The target is an RNA-binding S4 domain-containing protein from Alphaproteobacteria.

Target sequence: MPETPTEGLRLDKWLWRARFFKTRGLAAKTAEKGFRLNGERSRKTHALVRPGDVLTFRQGAEVRVVRVRALGTRRGPAPEAATLFEDLDPPTAGAGR

Starting antibody Fv, numbered sequentially along each chain: VH: EVQLVESGGGLIQPGGSLRLSCAASGFSFSVREMSWVRQAPGKGLEWVSVINSFGRTYYADSVKGRFTISRDNSKNTLYLQMSSLRAEDTAVYYCARDELSGFDYWGQGTMVTVSS VL: DIQMTQSPFTLSASVGDRVTITCRASQSIIDDLNWYQQKPGKAPKLLIYAADILQSGVPSRFSGSESGTDFTLTISSLQPEDFATYYCQQDRTYPLTFGQGTKVEIK

Predicted starting complex, target first:
């Protein structure tokens, strides 16, 4: 199915499709604790995201900053999910000791 | 390693102007929200201003109309342009990064003294 | 604007004591409350965010709790390095606001 860029996708569903969370319930719970959409703070789990949007959200102990590249059509395997976003501030691997 | 280094503080007369700078490194500056927080000698913390990654700004009422926050993402630098300075603006000015909840990194601060 | 009323202003304690600092918001902030530690001549350090979540690297003797608009920072067994000034801060709405601070001093 072609994407509908002007329609948007619910934040919790997109986070789940992009494999940031195992379930939509976990994605929704995370969004309820607060996120940023294009720099604006929000707690609306059903906020619509669109290609080009920038999201800031907490994933476990990490704060992720990503740009939405595409909405996708399903929760696919990890290589497909990785195409849905651009990581704008990747977590630092192996924090120094 | 995240580092924030403020500069530009000094002694200035009331009514004067001063520009503070904060050099940032160790993170993707352009996508982070940045704030100024000040502390008068012997006093508590006071939030001054914020600029988000899209350039939207907010100010404490005490500085609204006199201070302007800005950023230059090509130089990884946050600015605070202060004008119409008053004695009550005397403080250490900290630059701080917002990690979504709370200010997770702070600079060492730069002192601004407004005195005749 | 949301006022943050912190108490006490000064607290004297001995190493090993349980220390409790309170902070009240003038209106609901849900769990958008942060705690900072500041030592003389140093920048503040984030201890707790979202009312009760410890920042990475903060010792487990620190904890936060909430009841309505009342928030509490607890140090379960005070250590020598914990003598400092503590601030609460809300980040629910702009302007962001801090409590007045609580100085924890050696008895």
């Amino acid at each position: 199915m072609p994407e509908t860029p002007t329609e948007g996708l619910r934040l919790d569903k997109w986070l789940w499709r992009a494999r940031f969370f195992k379930t939509r319930g976990l994605a929704a719970k995370t969004a309820e604790k607060g996120f940023r959409l294009n720099g604006e703070r929000s707690r609306k789990t059903h906020a619509l995201v669109r290609p080009g949007d920038v999201l800031t959200f907490r994933q476990g102990a990490e704060v992720r900053v990503v740009r939405v590249r595409a909405l996708g059509t399903r929760r696919g395997p990890a290589p497909e999910a990785a195409t849905l976003f651009e990581d704008l501030d990747p977590p630092t691997a192996g924090a120094g000791r | 390693e995240v580092q924030l280094v403020e500069s530009g503080g000094g002694l200035i007369q009331p009514g004067g102007s001063l520009r503070l700078s904060c050099a940032a490194s160790g993170f993707s500056f352009s996508v982070r929200e940045m704030s100024w927080v000040r502390q008068a000698p012997g006093k508590g913390l006071e939030w001054v201003s914020v600029i988000n990654s899209f350039g939207r700004t907010y100010y404490a009422d005490s500085v609204k109309g006199r201070f302007t926050i800005s950023r230059d993402n090509s130089k990884n630098t946050l600015y605070l342009q202060m004008s119409s300075l008053r004695a009550e603006d005397t403080a250490v000015y900290y630059c701080a990064r917002d990690e979504l909840s709370g200010f997770d990194y702070w600079g060492q601060g730069t002192m601004v003294t407004v005195s005749s | 604007d949301i006022q943050m009323t912190q108490s006490p202003f000064t607290l004297s304690a001995s190493v090993g004591d349980r220390v409790t600092i309170t902070c009240r918001a003038s209106q609901s902030i849900i769990d958008d409350l942060n705690w900072y530690q500041q030592k003389p001549g140093k920048a503040p350090k984030l201890l707790i965010y979202a009312a009760d979540i410890l920042q990475s690297g903060v010792p487990s003797r620190f904890s936060g709790s909430e009841s309505g608009t009342d928030f509490t920072l607890t140090i379960s067994s005070l250590q020598p390095e914990d003598f400092a000034t503590y601030y609460c801060q809300q980040d629910r709405t702009y302007p962001l606001t801090f409590g007045q601070g609580t100085k924890v001093e050696i008895k």

All structures and effects described here come from computational prediction, and none has been measured.

The first variant carries light R92→Y in CDR-L3, where the arginine lies near the like charge of target R43. The substitution is predicted to be neutral. The tyrosine makes no stable contact with the target, and removing the apparent repulsion brings no evident gain, so the starting design is retained.

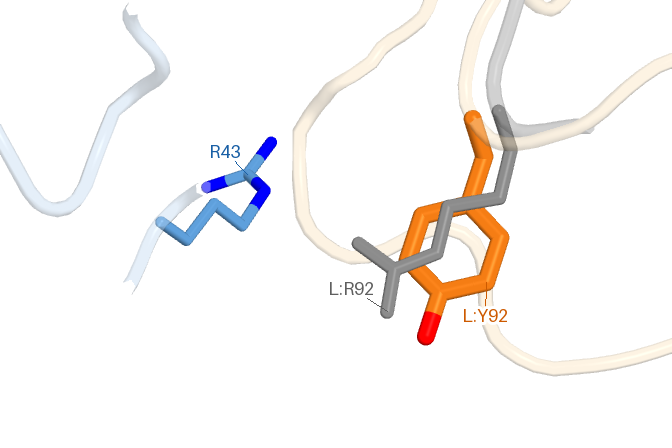
Light R92→Y near target R43, with the old side chain in gray, the new one in orange and target residues in blue. In every panel, a dashed line is a polar contact in that particular model; only those that persist from model to model count as bonds in the text.

The next variant combines heavy S53→L in CDR-H2 with light D91→N in CDR-L3. The serine has no persistent target contact, while the aspartate hydrogen-bonds through its backbone to target R41. Predicted binding is improved, and this becomes the best design so far. Heavy L53 packs against target V54 and light N91 keeps the backbone bond, although heavy N52 and F54 lose their contacts with target G39. The added hydrophobic contact is a plausible cause, but neither substitution is tested alone.

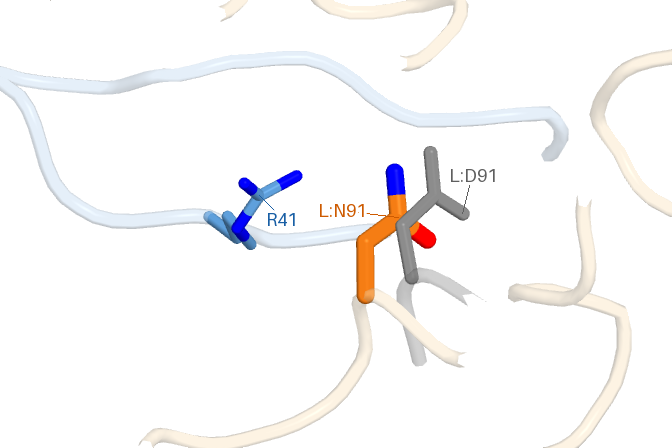
Light D91→N with target R41.

Heavy D98→E lengthens an acidic CDR-H3 residue that forms salt bridges with target R36 and R41 and a backbone hydrogen bond to R36. Predicted binding is essentially unchanged. The glutamate keeps the salt bridges without the backbone bond, suggesting that the flexible arginines accommodate either length of acid. The aspartate stays.

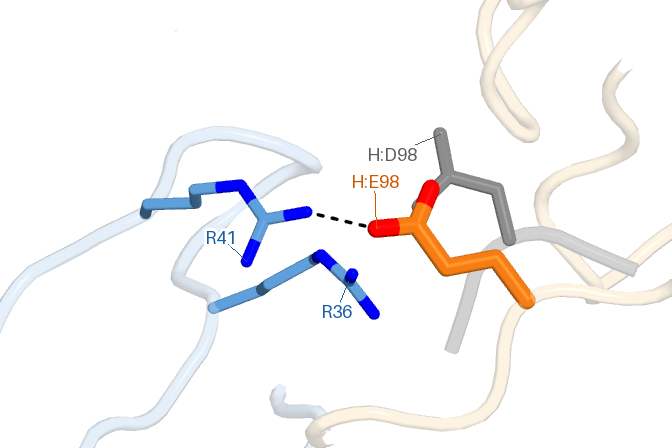
Heavy D98→E with target R36 and R41.

In CDR-L3, light Y94→W replaces a tyrosine that only grazes target R41. The predicted effect is negligible. The larger ring packs against R41, and heavy R56 gains packing on target E40, but these additions appear to contribute little and the substitution is not kept.

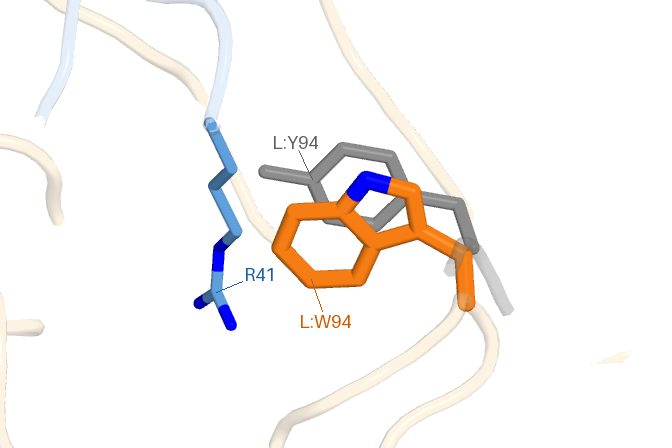
Light Y94→W with target R41.

Light I53→V shortens a CDR-L2 side chain that has no lasting contact with the target. This is predicted to be neutral and is set aside. The valine also stays clear of the target, consistent with a peripheral position, and a new hydrogen bond from heavy Y58 to target E40 brings no apparent benefit.

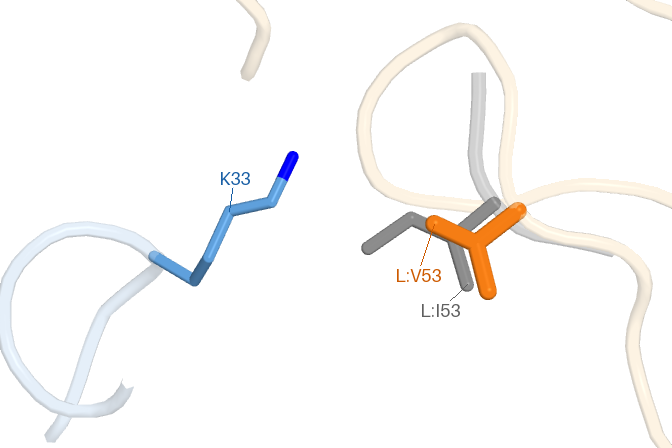
Light I53→V with target K33.

Heavy E33→H alters a CDR-H1 glutamate that packs against target R36 and forms a salt bridge with it. The predicted effect is positive, making this variant the best design so far. The histidine gives up the salt bridge but packs against both R36 and target G39. The surroundings also shift: heavy L100 gains packing on target G34 and a backbone hydrogen bond to target R41, while light D32 gains a salt bridge with R41 and light N91 loses its bond to it. The fit of the ring and this rearrangement may together outweigh the lost charge pair, especially as heavy D98 offers R36 another acidic partner.

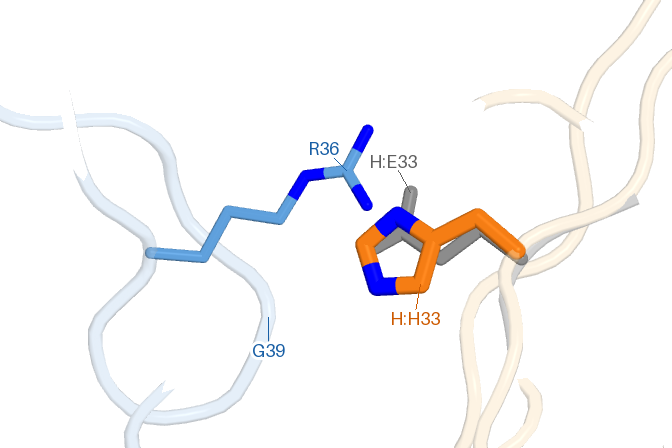
Heavy E33→H with target R36 and G39.

Light I30→L exchanges one hydrophobic isomer for another at a CDR-L1 position that packs against target R43. Predicted binding stays about the same. The leucine makes the same contact, so branching seems unimportant here, and the isoleucine is retained.

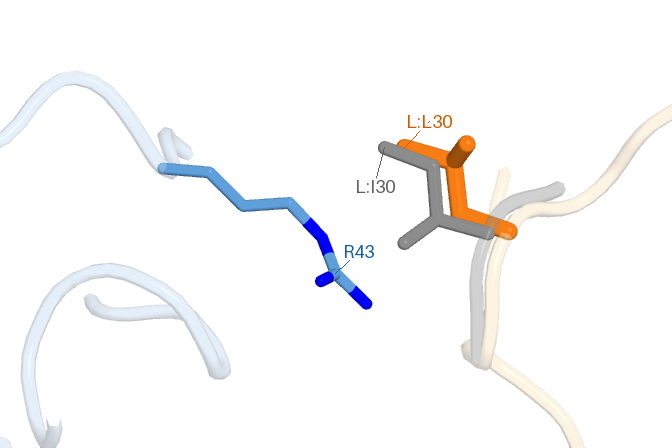
Light I30→L with target R43.

At the same position, light I30→R puts a long, basic side chain in place of the isoleucine resting on target R43. The substitution is predicted to be beneficial and joins the best design so far. The arginine still packs against R43 but also brings a like charge close to it, so the contacts do not explain the gain. One possibility is that a basic residue suits the local environment next to the acidic light D31 and D32.

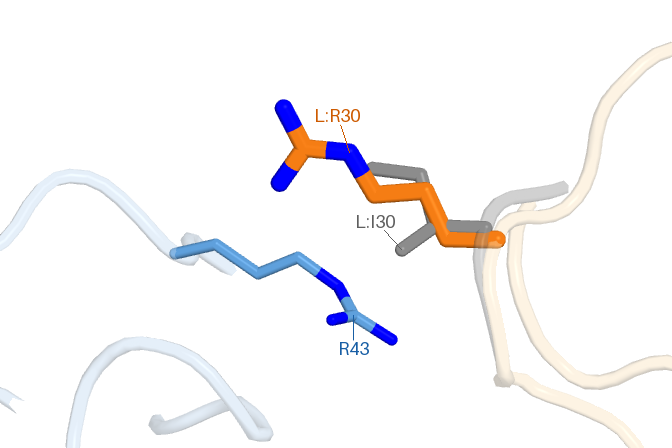
Light I30→R with target R43.

Heavy S101→F, in CDR-H3, replaces a serine that hydrogen-bonds to target R58. The predicted effect is neutral. The phenylalanine packs against target K33, G34 and R58, which may simply offset the lost hydrogen bond. The serine remains in place.

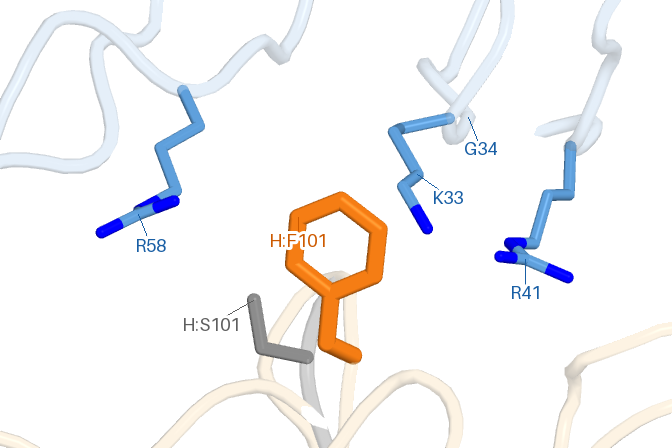
Heavy S101→F with target K33, G34, R41 and R58.

Its neighbor is changed by heavy L100→S. The leucine packs against target G34, F35, T56 and F57, and its backbone hydrogen-bonds to target R41. The substitution is predicted to be strongly deleterious and is rejected. No reliable binding arrangement emerges, so new contacts cannot be assigned. A small, polar serine probably cannot cover this largely nonpolar patch on the target's strands, which points to the leucine as an anchor for the interface.

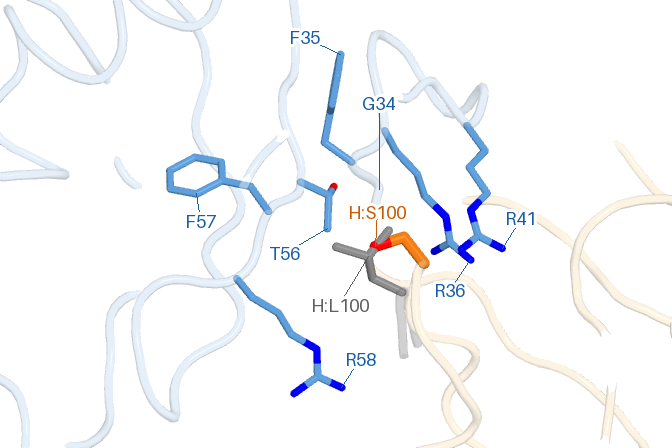
Heavy L100→S with target G34, F35, R36, R41, T56, F57 and R58.

Light D32→N removes the charge from a CDR-L1 aspartate that forms salt bridges with target R41 and R43. Predicted binding is reduced, and the aspartate is kept. The asparagine still hydrogen-bonds to these arginines, and light R92 is no longer close to R43. Because the amide is nearly the same size as the acid, the loss most likely reflects the missing negative charge.

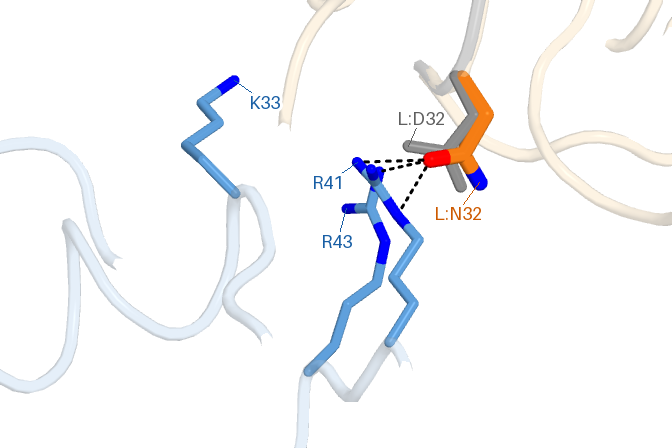
Light D32→N with target K33, R41 and R43.

Light R30→K substitutes another basic residue for the arginine that packs against target R43 despite their like charges. Predicted binding is about level with the best design so far, which keeps its arginine. The lysine has no stable target contact, so packing on R43 appears dispensable. With isoleucine and leucine alike, and arginine and lysine alike, the position seems to prefer a long, basic side chain to a branched hydrophobic one.

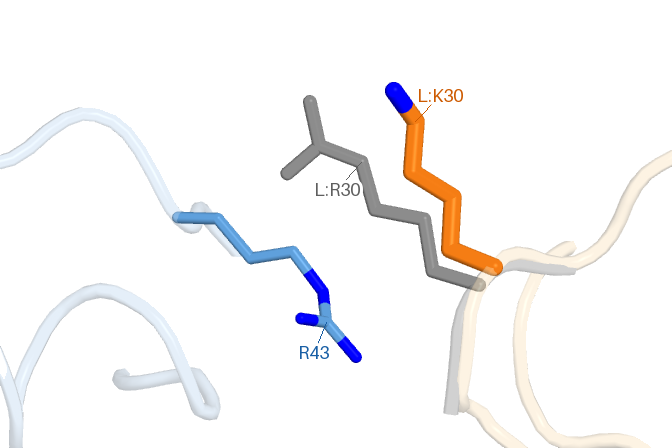
Light R30→K with target R43.

Light D32→G removes the whole side chain that pairs with target R41 and R43. The predicted effect is negative, and the variant is dropped. The glycine makes only marginal contact with R43, while light R30 loses its packing on R43 and heavy V31 its packing on target L88. Added loop flexibility may contribute, but the feature shared with the asparagine variant is the absence of a carboxylate.

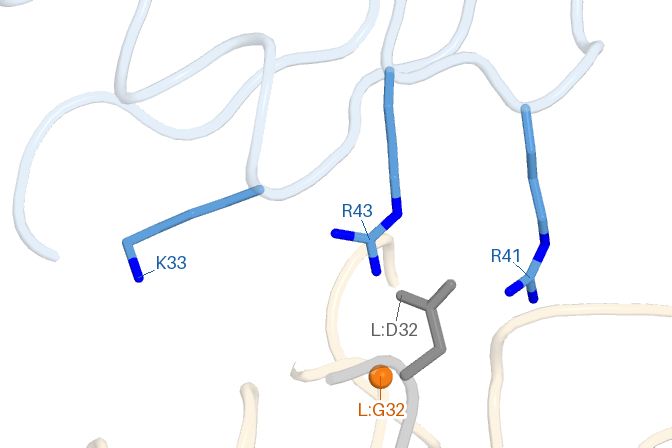
Light D32→G with target K33, R41 and R43.

Heavy R32→F changes a CDR-H1 arginine that forms a salt bridge with D89, in a loop near the target's C-terminus. The substitution is predicted to be deleterious and is not adopted. The phenylalanine packs against D89, but a nonpolar ring is probably a poor replacement for a complementary charge beside a carboxylate.

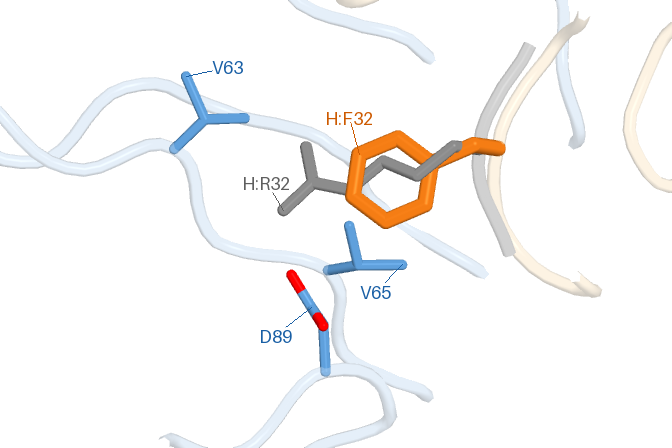
Heavy R32→F with target V63, V65 and D89.

Heavy E99→K reverses the charge of a CDR-H3 residue that packs against target V63. Predicted binding improves, and the variant becomes the best design so far. The lysine keeps that packing and adds a backbone hydrogen bond to target R36. Heavy L100 gains contact with V63 and loses it with target G34, and heavy S28 no longer packs on target D89. The lysine forms no salt bridge, so the gain may come from a better seating of CDR-H3 against the target's strands.

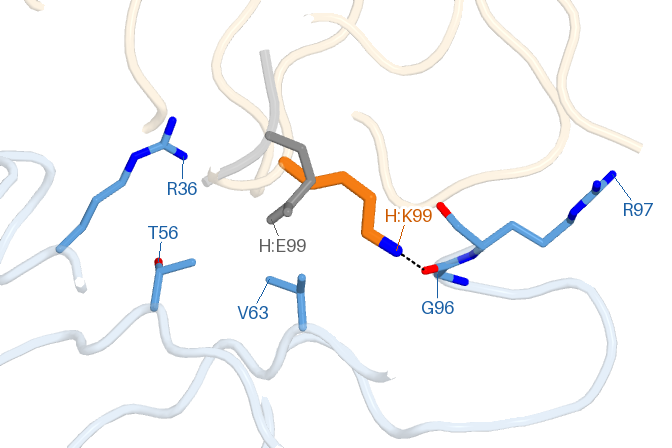
Heavy E99→K with target R36, T56, V63, G96 and R97.

Light Y49→Q lies in the framework, where the tyrosine both packs against target R58 and hydrogen-bonds to it. Predicted binding is sharply reduced, so the tyrosine stays. The glutamine preserves a hydrogen bond but not the packing. New contacts from light I53 to R58 and from heavy S28 to target D89 do not compensate. The aromatic ring appears to be the important feature, possibly through a cation–π interaction with the arginine.

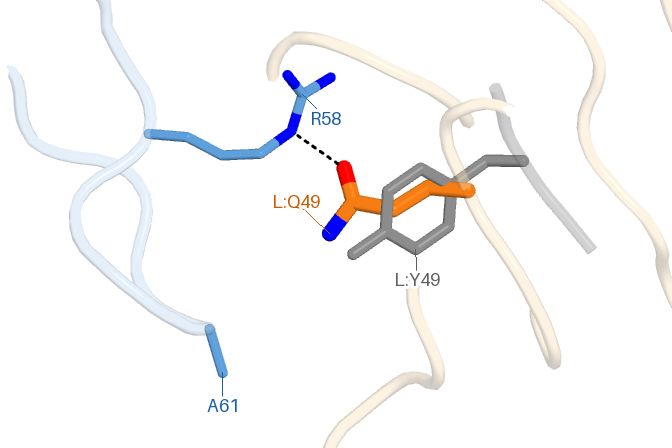
Light Y49→Q with target R58 and A61.

Heavy K99→Q places a neutral amide where the lysine packs against target V63 and makes a backbone hydrogen bond to target R36. The predicted effect is negative, and the lysine is retained. The glutamine still touches V63, but the bond to R36 disappears. Heavy L100 loses its contact with V63 and its bond to target R41, and heavy V31 no longer packs on target D89. Heavy S28 regains packing on D89 and heavy R32 bonds to the backbone of V63, without making up the difference. Since glutamate and glutamine both fall short of lysine, its length or positive charge probably helps position the loop.

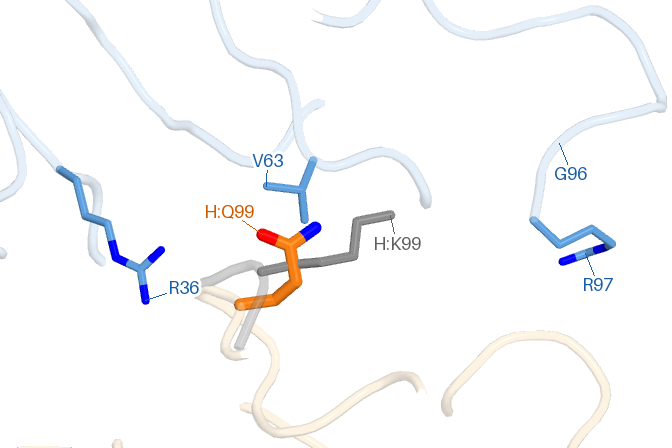
Heavy K99→Q with target R36, V63, G96 and R97.

The best design overall carries heavy E33→H, S53→L and E99→K together with light I30→R and D91→N. Its predicted binding is greatly improved over the starting design, and its interface is modelled with confidence.

Final sequence: VH: EVQLVESGGGLIQPGGSLRLSCAASGFSFSVRHMSWVRQAPGKGLEWVSVINLFGRTYYADSVKGRFTISRDNSKNTLYLQMSSLRAEDTAVYYCARDKLSGFDYWGQGTMVTVSS VL: DIQMTQSPFTLSASVGDRVTITCRASQSIRDDLNWYQQKPGKAPKLLIYAADILQSGVPSRFSGSESGTDFTLTISSLQPEDFATYYCQQNRTYPLTFGQGTKVEIK

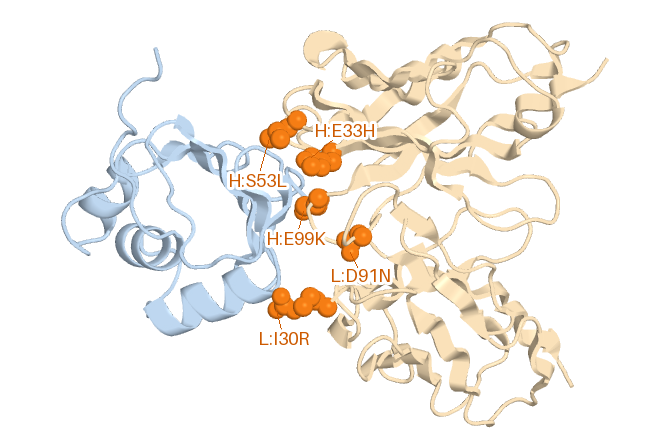
The final complex, with the target in pale blue, the antibody in pale orange and the side chains that differ from the start as orange spheres.

The predictions favor a binder that combines a hydrophobic anchor and an aromatic contact with well-placed charges. Heavy L100 covers target F35, R36, T56, F57 and V63, and light Y49 lies against target R58; small or polar replacements at these positions produce the largest predicted losses. An acid is favored at light 32, facing target R41 and R43, and an arginine at heavy 32, facing target D89. The other modelled charge pairs include heavy D98 with target R36, heavy R56 with target E40, and light D31 with target K33 and R43. Of these binder positions only heavy 98 is varied, and it accepts either acid.

Although this face of the target is rich in arginine, the predictions do not favor acids everywhere. Histidine is preferred to glutamate at heavy 33, lysine to glutamate or glutamine at heavy 99, and a basic residue to a hydrophobic one at light 30. Heavy L53 and light N91 are supported only as a pair. Aromatic bulk added at light 92, light 94 or heavy 101 brings no predicted gain. The changes to avoid are shrinking the heavy L100 anchor, removing the ring of light Y49, and neutralizing light D32, heavy R32 or heavy K99.